Client: The target is an N-acetyltransferase domain-containing protein from Mucoromycotina.

Target sequence: MPVKIIQLPSNSDTPIEDHVFKGIANLLPQLSQSAPPLTKDRLQSVLASPLTVVLVAIDDHAEIVGMLTLACFDAVTGRRAHIEDVVVDDKCRGQGAGKLLLLEAIQIAQHKLHAATIDLTSRPEREAANRLYQKVGFVQRQTNVYRYAE

Starting nanobody, numbered sequentially: QVQLVESGGGLVQAGGSLRLSCAASGSISSFNNMGWYRQAPGKERELVAAILANNIELYADSVKGRFTISRDNAKNTVYLQMNSLKPEDTAVYYCNFSRLLLPGSPTDKNNYWGKGTPVTVSS

Computed backbone of the complex, before any changes:
């Protein structure tokens, strides 16, 4: 289908353009109702972060219809990659955008960033997303995730 | 300063073909996409086709399968091959070189525009 995957540039030579920012900002309520509103400064900081990649899916009209964040960090045990912020616009459901985003992120993590592991987390009730993650090659792990509470 | 020179427009019968060319002069190293827009009388300027820095090609639904965008980096030139032309393709066609990552608002200051080349497709 017509969806294409594009990596947003990480250098400072390309300012964040309004339609890219707005396209991402319009997706975020579908991902999380409680997240603070995106600002251009926050998006710029993410794109400037070392080992961080933002992918967008675009349709034939150059509208952003999906995204994800790939974030890597180096630990003494190896480089680890995490996939975050996976969202596809409800209007583009069934066009395979989520699969294409994940496959591209995996390729970048393995072949450009050389991550030793690639992980994501997902709430158990997100059944369609969880089926997609398994279809592209993720396996469920049995481990605890702890969040620091102030 | 960047100057864009369009050529190849004109009058053609329905079903015919035209090839538009747009050559850029000046410094072009910072452009992320190149493309063609068109504007019919009384309508807004619309994207026809674009080629992005990673060579992804985008086409408006109305031209898919009929038009082909290409570029020659050595000549700083973008082309639009227009086949199977229809009367609804009648418009002024504008070349665009853009510093923007994606085709976006035509009024953004990061867009550089040619003066336009008229295309008329008669029935």
């Amino acid at each position: 289908m017509p969806v294409k995957i594009i990596q947003l540039p990480s250098n400072s030579d390309t300012p964040i353009e309004d339609h890219v920012f707005k396209g991402i900002a319009n997706l975020l309520p579908q991902l999380s109702q409680s997240a603070p509103p995106l600002t251009k400064d926050r998006l710029q900081s993410v794109l400037a972060s070392p080992l961080t990649v933002v992918l967008v899916a675009i349709d034939d009209h150059a509208e952003i219809v999906g995204m994800l964040t790939l974030a890597c960090f180096d630990a003494v045990t190896g480089r680890r990659a995490h996939i975050e912020d996976v969202v596809v616009d409800d209007k583009c459901r069934g066009q395979g955008a989520g699969k294409l985003l994940l496959l591209e992120a995996i390729q970048i993590a393995q072949h450009k960033l050389h991550a030793a592991t690639i992980d994501l987390t997902s709430r158990p009730e997100r059944e369609a997303a969880n089926r997609l993650y398994q279809k592209v090659g993720f396996v469920q792990r049995q481990t605890n995730v702890y969040r620091y509470a102030e | 300063q960047v100057q864009l020179v369009e050529s190849g427009g004109g009058l053609v019968q329905a079903g015919g073909s035209l090839r538009l060319s747009c050559a850029a002069s000046g410094s072009i190293s910072s452009f992320n996409n190149m493309g063609w827009y068109r504007q019919a009388p009384g309508k807004e300027r619309e994207l026809v086709a674009a080629i992005l820095a990673n060579n992804i090609e985008l086409y408006a639904d109305s031209v898919k399968g009929r038009f082909t965008i290409s570029r020659d980096n050595a000549k700083n030139t973008v082309y639009l091959q227009m086949n199977s032309l229809k009367p609804e393709d009648t418009a002024v066609y504008y070349c665009n070189f853009s510093r923007l990552l994606l085709p976006g608002s035509p009024t953004d200051k990061n867009n550089y525009w040619g003066k336009g080349t008229p295309v008329t497709v008669s029935s």

Consultant: Every structure and binding effect here is a computed prediction, not a measurement.

Client: What does L58->R + L102->I do to predicted affinity?

Consultant: It reduces it. Binder L58 lies against target I58 and A62, while CDR3 residue L102 covers target H19, V20, I58 and I64. The variant has no reliable placement. Either added charge or altered branching could spoil this largely nonpolar fit.

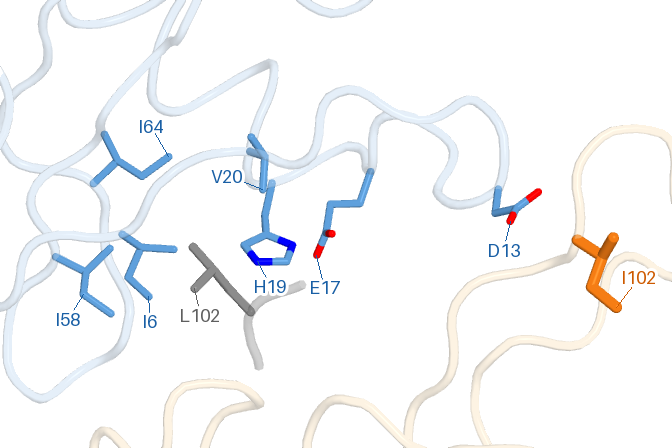
L102->I overlaid on the earlier pose near target V20, I58 and I64, with old side chains gray, new ones orange and target residues blue. In every panel, a dashed line is a polar contact in that particular model; the discussion ignores those that don't recur across predictions.

Client: Can L52->K out-bind the starting design?

Consultant: No, it is predicted to fall short. L52 in CDR2 only grazes target I6 and I58, yet lysine leaves the docking uncertain. A charge probably sits badly beside those hydrophobic residues.

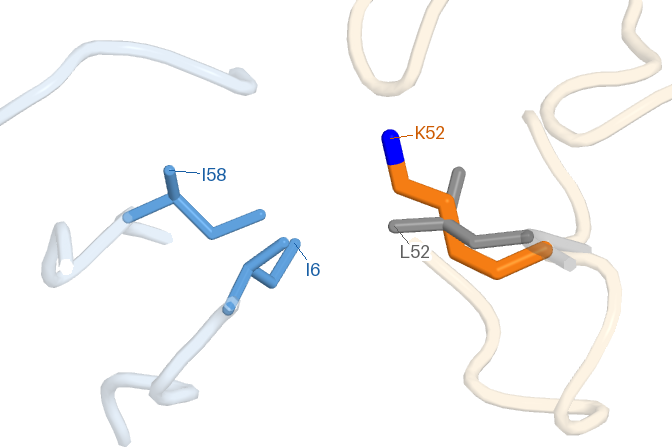
L52->K with target I6 and I58.

Client: Tell me whether E57->K + L102->H affects binding.

Consultant: It seems to: modelled binding weakens. Binder E57 and L102 make backbone hydrogen bonds to target K4 and E17, respectively, and the variant finds no dependable position. Lysine might repel K4, and histidine might suit leucine's greasy site poorly.

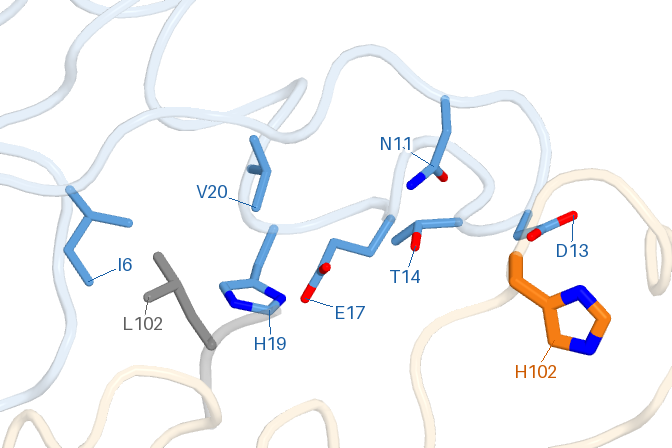
L102->H overlaid on the earlier pose near target E17, H19 and V20.

Client: Is I56->R + Y59->P + L100->Y + L101->F a poorer binder than the current lead, still our starting design?

Consultant: Yes, by prediction. In the lead, I56 meets target K4 and I6, Y59 skims target D60, L100 touches target E17, and L101 contacts target I6, P9 and E17. New charge, proline and aromatic bulk arrive together, so the unsettled docking has no single culprit.

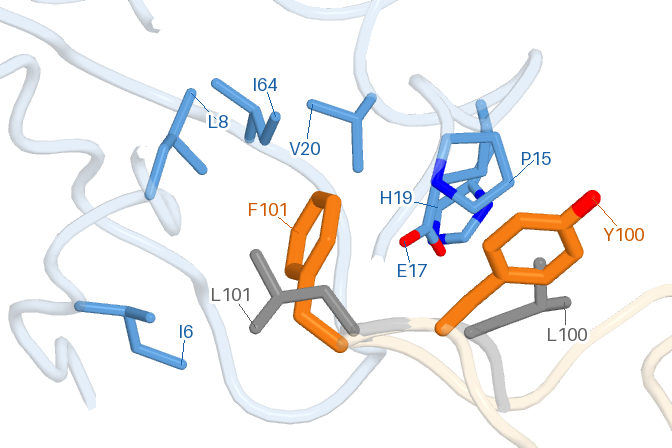
L101->F + L100->Y overlaid on the earlier pose near target I6, E17 and V20.

Client: Weaker or stronger: the binder with L100->R + L101->I?

Consultant: Weaker, in the model. Both binder leucines contact target E17. Arginine could in principle pair with that acid, but no trustworthy arrangement emerges to show it.

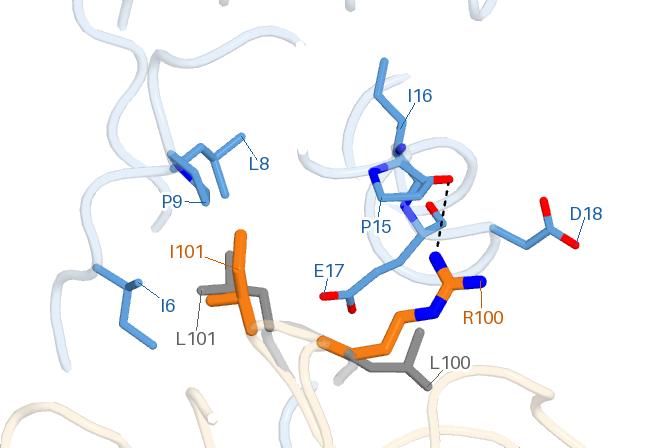
L101->I + L100->R with target I6, P9 and E17.

Client: How does N54->Q + G104->Y change affinity?

Consultant: It probably raises it, and this candidate becomes the current lead. Binder G104 has no stable contact, whereas tyrosine rests against target H19. Binder Q54 adds target Q7 to the asparagine's faint contacts with I5 and I6. Aromatic packing is a plausible reason, though neither edit is isolated.

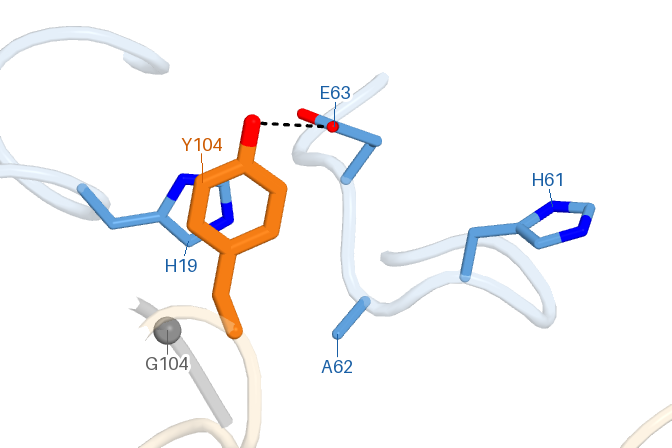
G104->Y with target H19, H61 and A62.

Client: What does L101->I alone do to affinity?

Consultant: It leaves predicted affinity about the same, so the lead stays. Isoleucine keeps target P9 and the backbone hydrogen bond to E17, trading I6 for L8, T14 and V20. The two hydrophobic shapes appear comparable here.

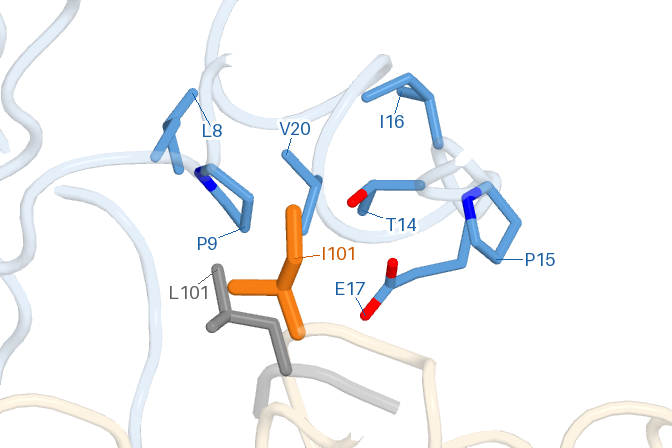
L101->I with target L8, P9, T14, E17 and V20.

Client: Can I56->V out-bind the current lead?

Consultant: No, the prediction is a tie, and we don't keep it. The shorter valine still reaches target K4 and I6. Binder L52 now settles against target I6, and binder Q54 hydrogen-bonds to the target Q7 backbone, without evident benefit.

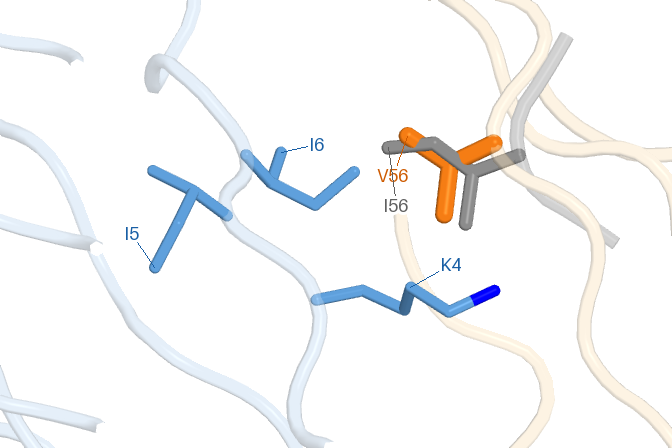
I56->V with target K4, I5 and I6.

Client: Tell me whether L52->M + L58->N + L101->F + Y104->I affects binding.

Consultant: It seems to: computed binding weakens greatly, with no credible docking. In the lead, L52 brushes target I6 and I58, L58 meets target A62, L101 contacts target I6, P9 and E17, and Y104 covers target H19. Reshaping so much at once obscures the cause.

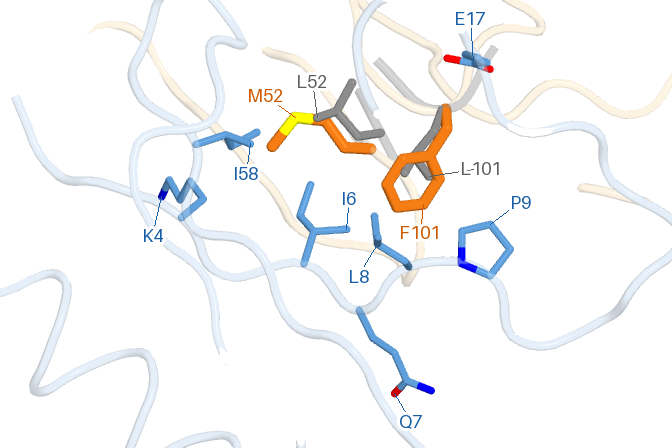
L101->F + L52->M with target I6, P9, E17 and I58.

Client: Is L100->V + L102->I a poorer binder than the current lead?

Consultant: Yes, it is predicted to be far poorer. The binder leucines contact target E17, with L102 also on V20, and the variant cannot be placed reliably. Both replacements stay hydrophobic but branch next to the backbone, suggesting that shape matters in this loop.

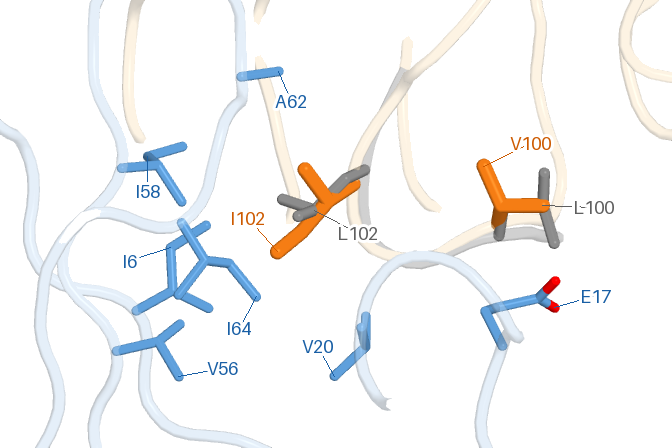
L102->I + L100->V with target E17, V20, I58 and I64.

Client: Weaker or stronger: A53->L + I56->V + E57->Q + L100->N?

Consultant: Stronger by prediction, so all four carry forward. Binder L53 reaches target P9, where alanine made no lasting contact. Binder Q57 makes a backbone hydrogen bond to target K4 that the previous lead lacks, while V56 and N100 keep their partners. Binder L52 takes up target I6 as L101 leaves it, and binder Q54 bonds to the target Q7 backbone. Covering the nonpolar proline may help, but the credit can't be divided.

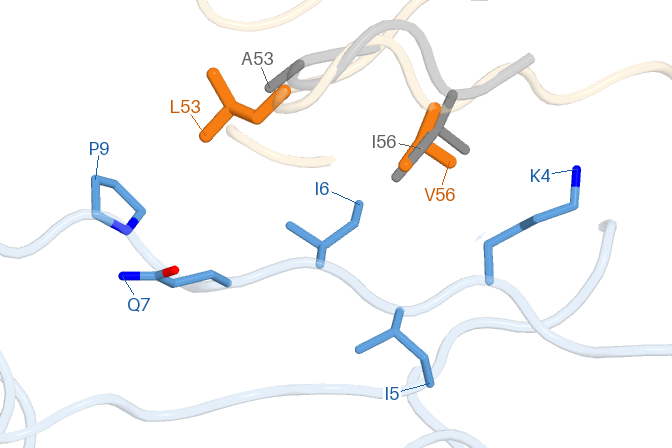
I56->V + A53->L with target K4, I6 and P9.

Client: How does Y104->R change affinity?

Consultant: It probably lowers it sharply. Binder Y104 now lies against target E17 and H19, and arginine leaves the complex ill-defined despite that nearby acid. The site seems to prefer a ring to a flexible positive charge.

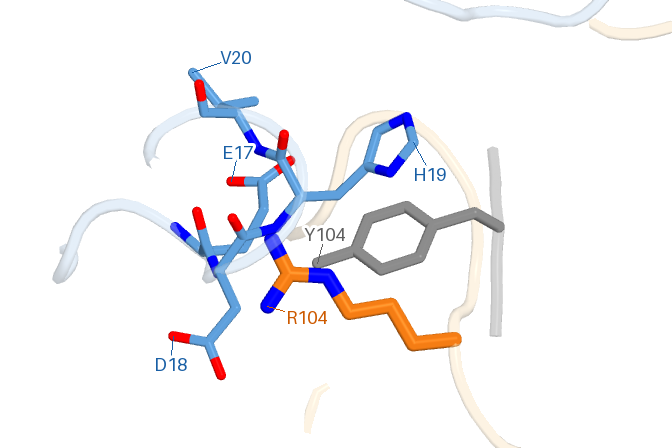
Y104->R overlaid on the earlier pose near target E17, D18 and H19.

Client: What does N32->Y do to affinity?

Consultant: It raises it in the model, giving a new lead. N32 in CDR1 has no consistent contact, but tyrosine reaches target P9 and T14 and hydrogen-bonds to T14. Binder Q54 also closes against target Q7. Aromatic rings pair well with proline, which may explain the gain.

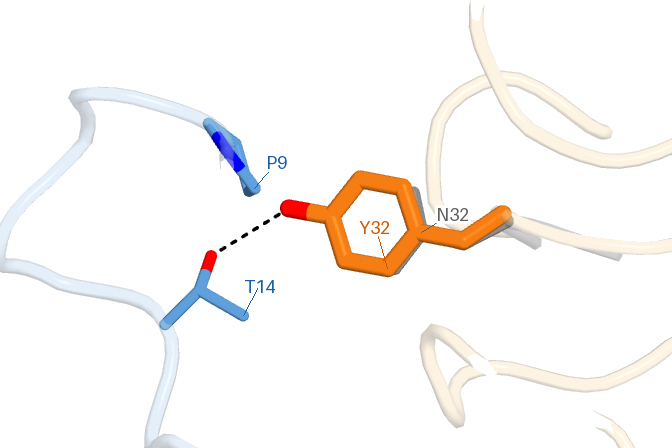
N32->Y with target P9 and T14.

Client: Can L101->I + Y104->W out-bind the current lead?

Consultant: Yes, it is expected to, and both edits stay. Binder I101 swaps target V20 for L8 while keeping P9 and E17. Binder W104 retains target H19, though binder Y32 loses target T14. The earlier tie for L101->I hints that the broader ring helps, but that tie came in a different background.

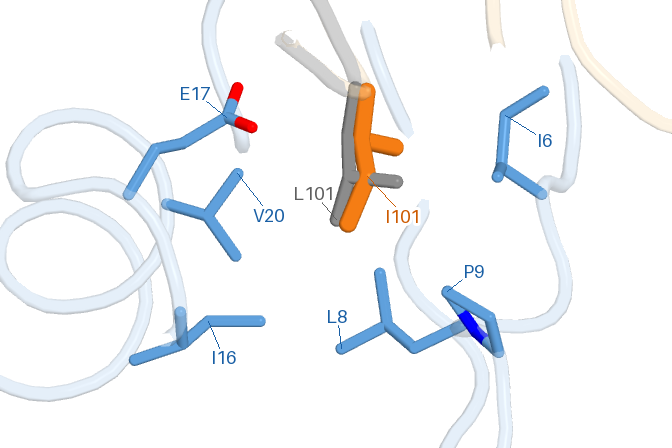
L101->I with target L8, P9, E17 and V20.

Client: Tell me whether Y32->W + L53->F + L58->T + N100->P affects binding.

Consultant: It seems to: predicted binding falls steeply, and the placement becomes doubtful. Binder Y32 and L53 share target P9, L58 covers target I58 and A62, and N100 meets target E17. Larger rings might crowd P9, threonine offers less nonpolar surface, and proline could distort CDR3.

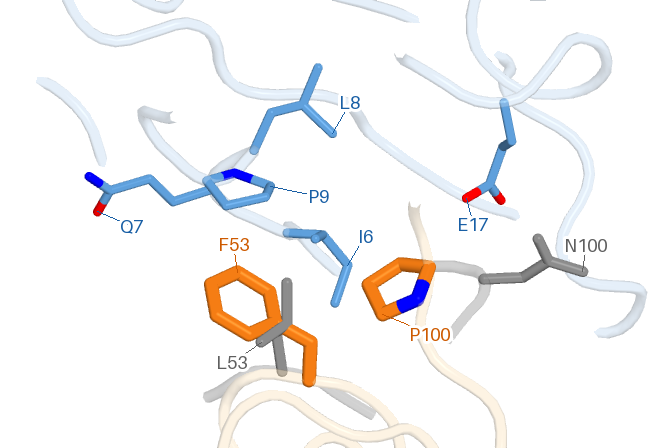
L53->F + N100->P overlaid on the earlier pose near target I6, P9 and E17.

Client: Is Y32->R + L52->I + N100->S + I101->L a poorer binder than the current lead?

Consultant: Yes, much poorer in the model, with no convincing arrangement. The original binder residues hold target P9, I6, E17 and L8. Leucine at 101 served earlier leads, so I suspect the other edits, perhaps losing the ring against P9.

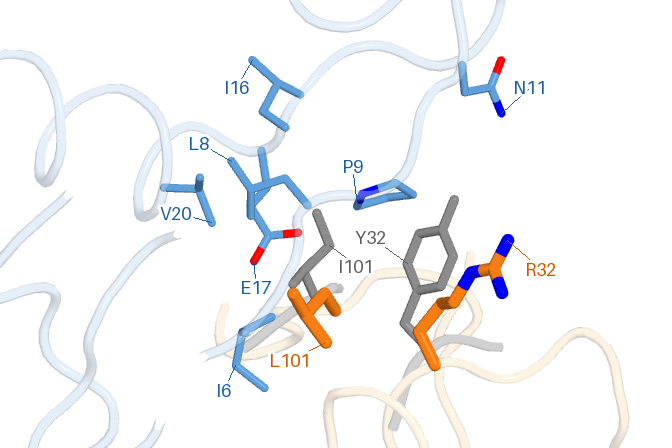
I101->L + Y32->R overlaid on the earlier pose near target L8, P9 and E17.

Client: Weaker or stronger: Q57->E + R99->K + I101->T + L102->V?

Consultant: Far weaker, by prediction. Binder T101 adds a hydrogen bond to target E17 but gives up packing against L8 and E17. Binder V102 keeps target I58 and A62 but loses H19, V20 and I64. Binder E57 and K99 merely brush the target. The lost packing probably outweighs the extra bond.

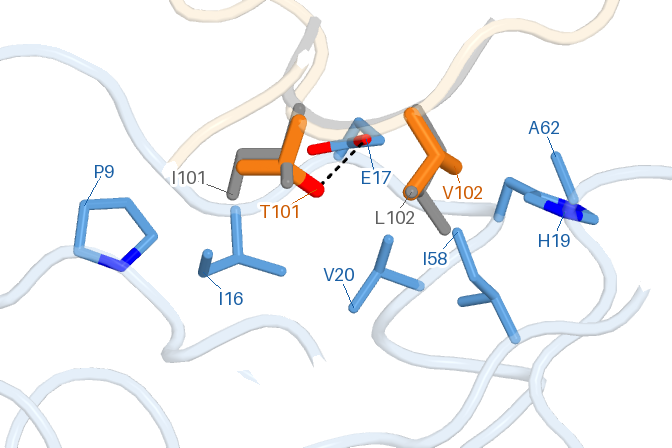
L102->V + I101->T with target P9, E17, H19, V20 and I58.

Client: How does N100->I + I101->L change affinity?

Consultant: It probably lowers it greatly. Binder I100 still touches target E17, and binder L101 shifts from target L8 toward V20. Binder L102 loses its backbone hydrogen bond to E17, and binder L53 leaves target I6. The loop may be sitting less well, though either edit could be responsible.

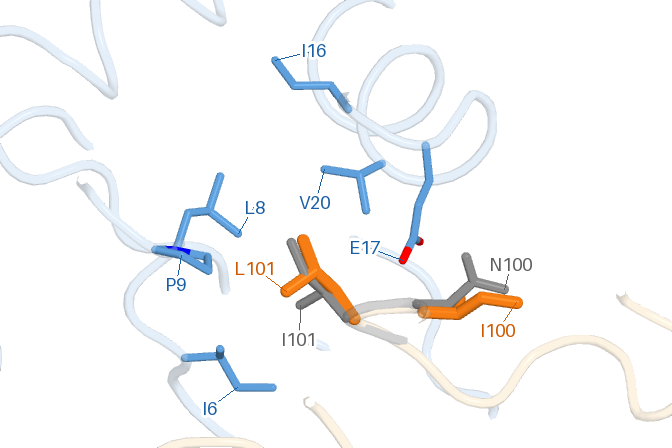
I101->L + N100->I with target I6, L8, P9, E17 and V20.

Client: Which design comes out best?

Consultant: The one carrying N32->Y + A53->L + N54->Q + I56->V + E57->Q + L100->N + L101->I + G104->W. It is predicted to bind far better than the start, with a confidently modelled interface.

Its sequence: QVQLVESGGGLVQAGGSLRLSCAASGSISSFYNMGWYRQAPGKERELVAAILLQNVQLYADSVKGRFTISRDNAKNTVYLQMNSLKPEDTAVYYCNFSRNILPWSPTDKNNYWGKGTPVTVSS

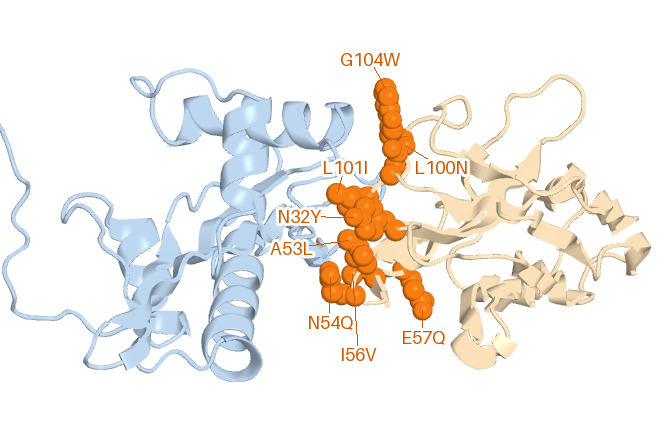
The final complex, with the target pale blue, the binder pale orange and side chains that differ from the start as orange spheres.

Client: What does this target want from a binder?

Consultant: The predictions favor close, mostly nonpolar packing. In CDR3, that means isoleucine or leucine at 101 by target P9 and leucine at 102 across target H19, V20, I58, A62 and I64, both making backbone hydrogen bonds to target E17. They also favor an aromatic at binder 104 against target H19, and tyrosine at binder 32 against target P9.

In CDR2, they favor aliphatic side chains at 52, 53 and 56 around target I6, leucine at 58 by target I58 and A62, and glutamine at 54 for the target Q7 backbone.

They argue against lysine at binder 52 and arginine at 104. Every candidate replacing L102 or L58, or putting valine, isoleucine or proline at 100, also fares worse, although those edits always come with others.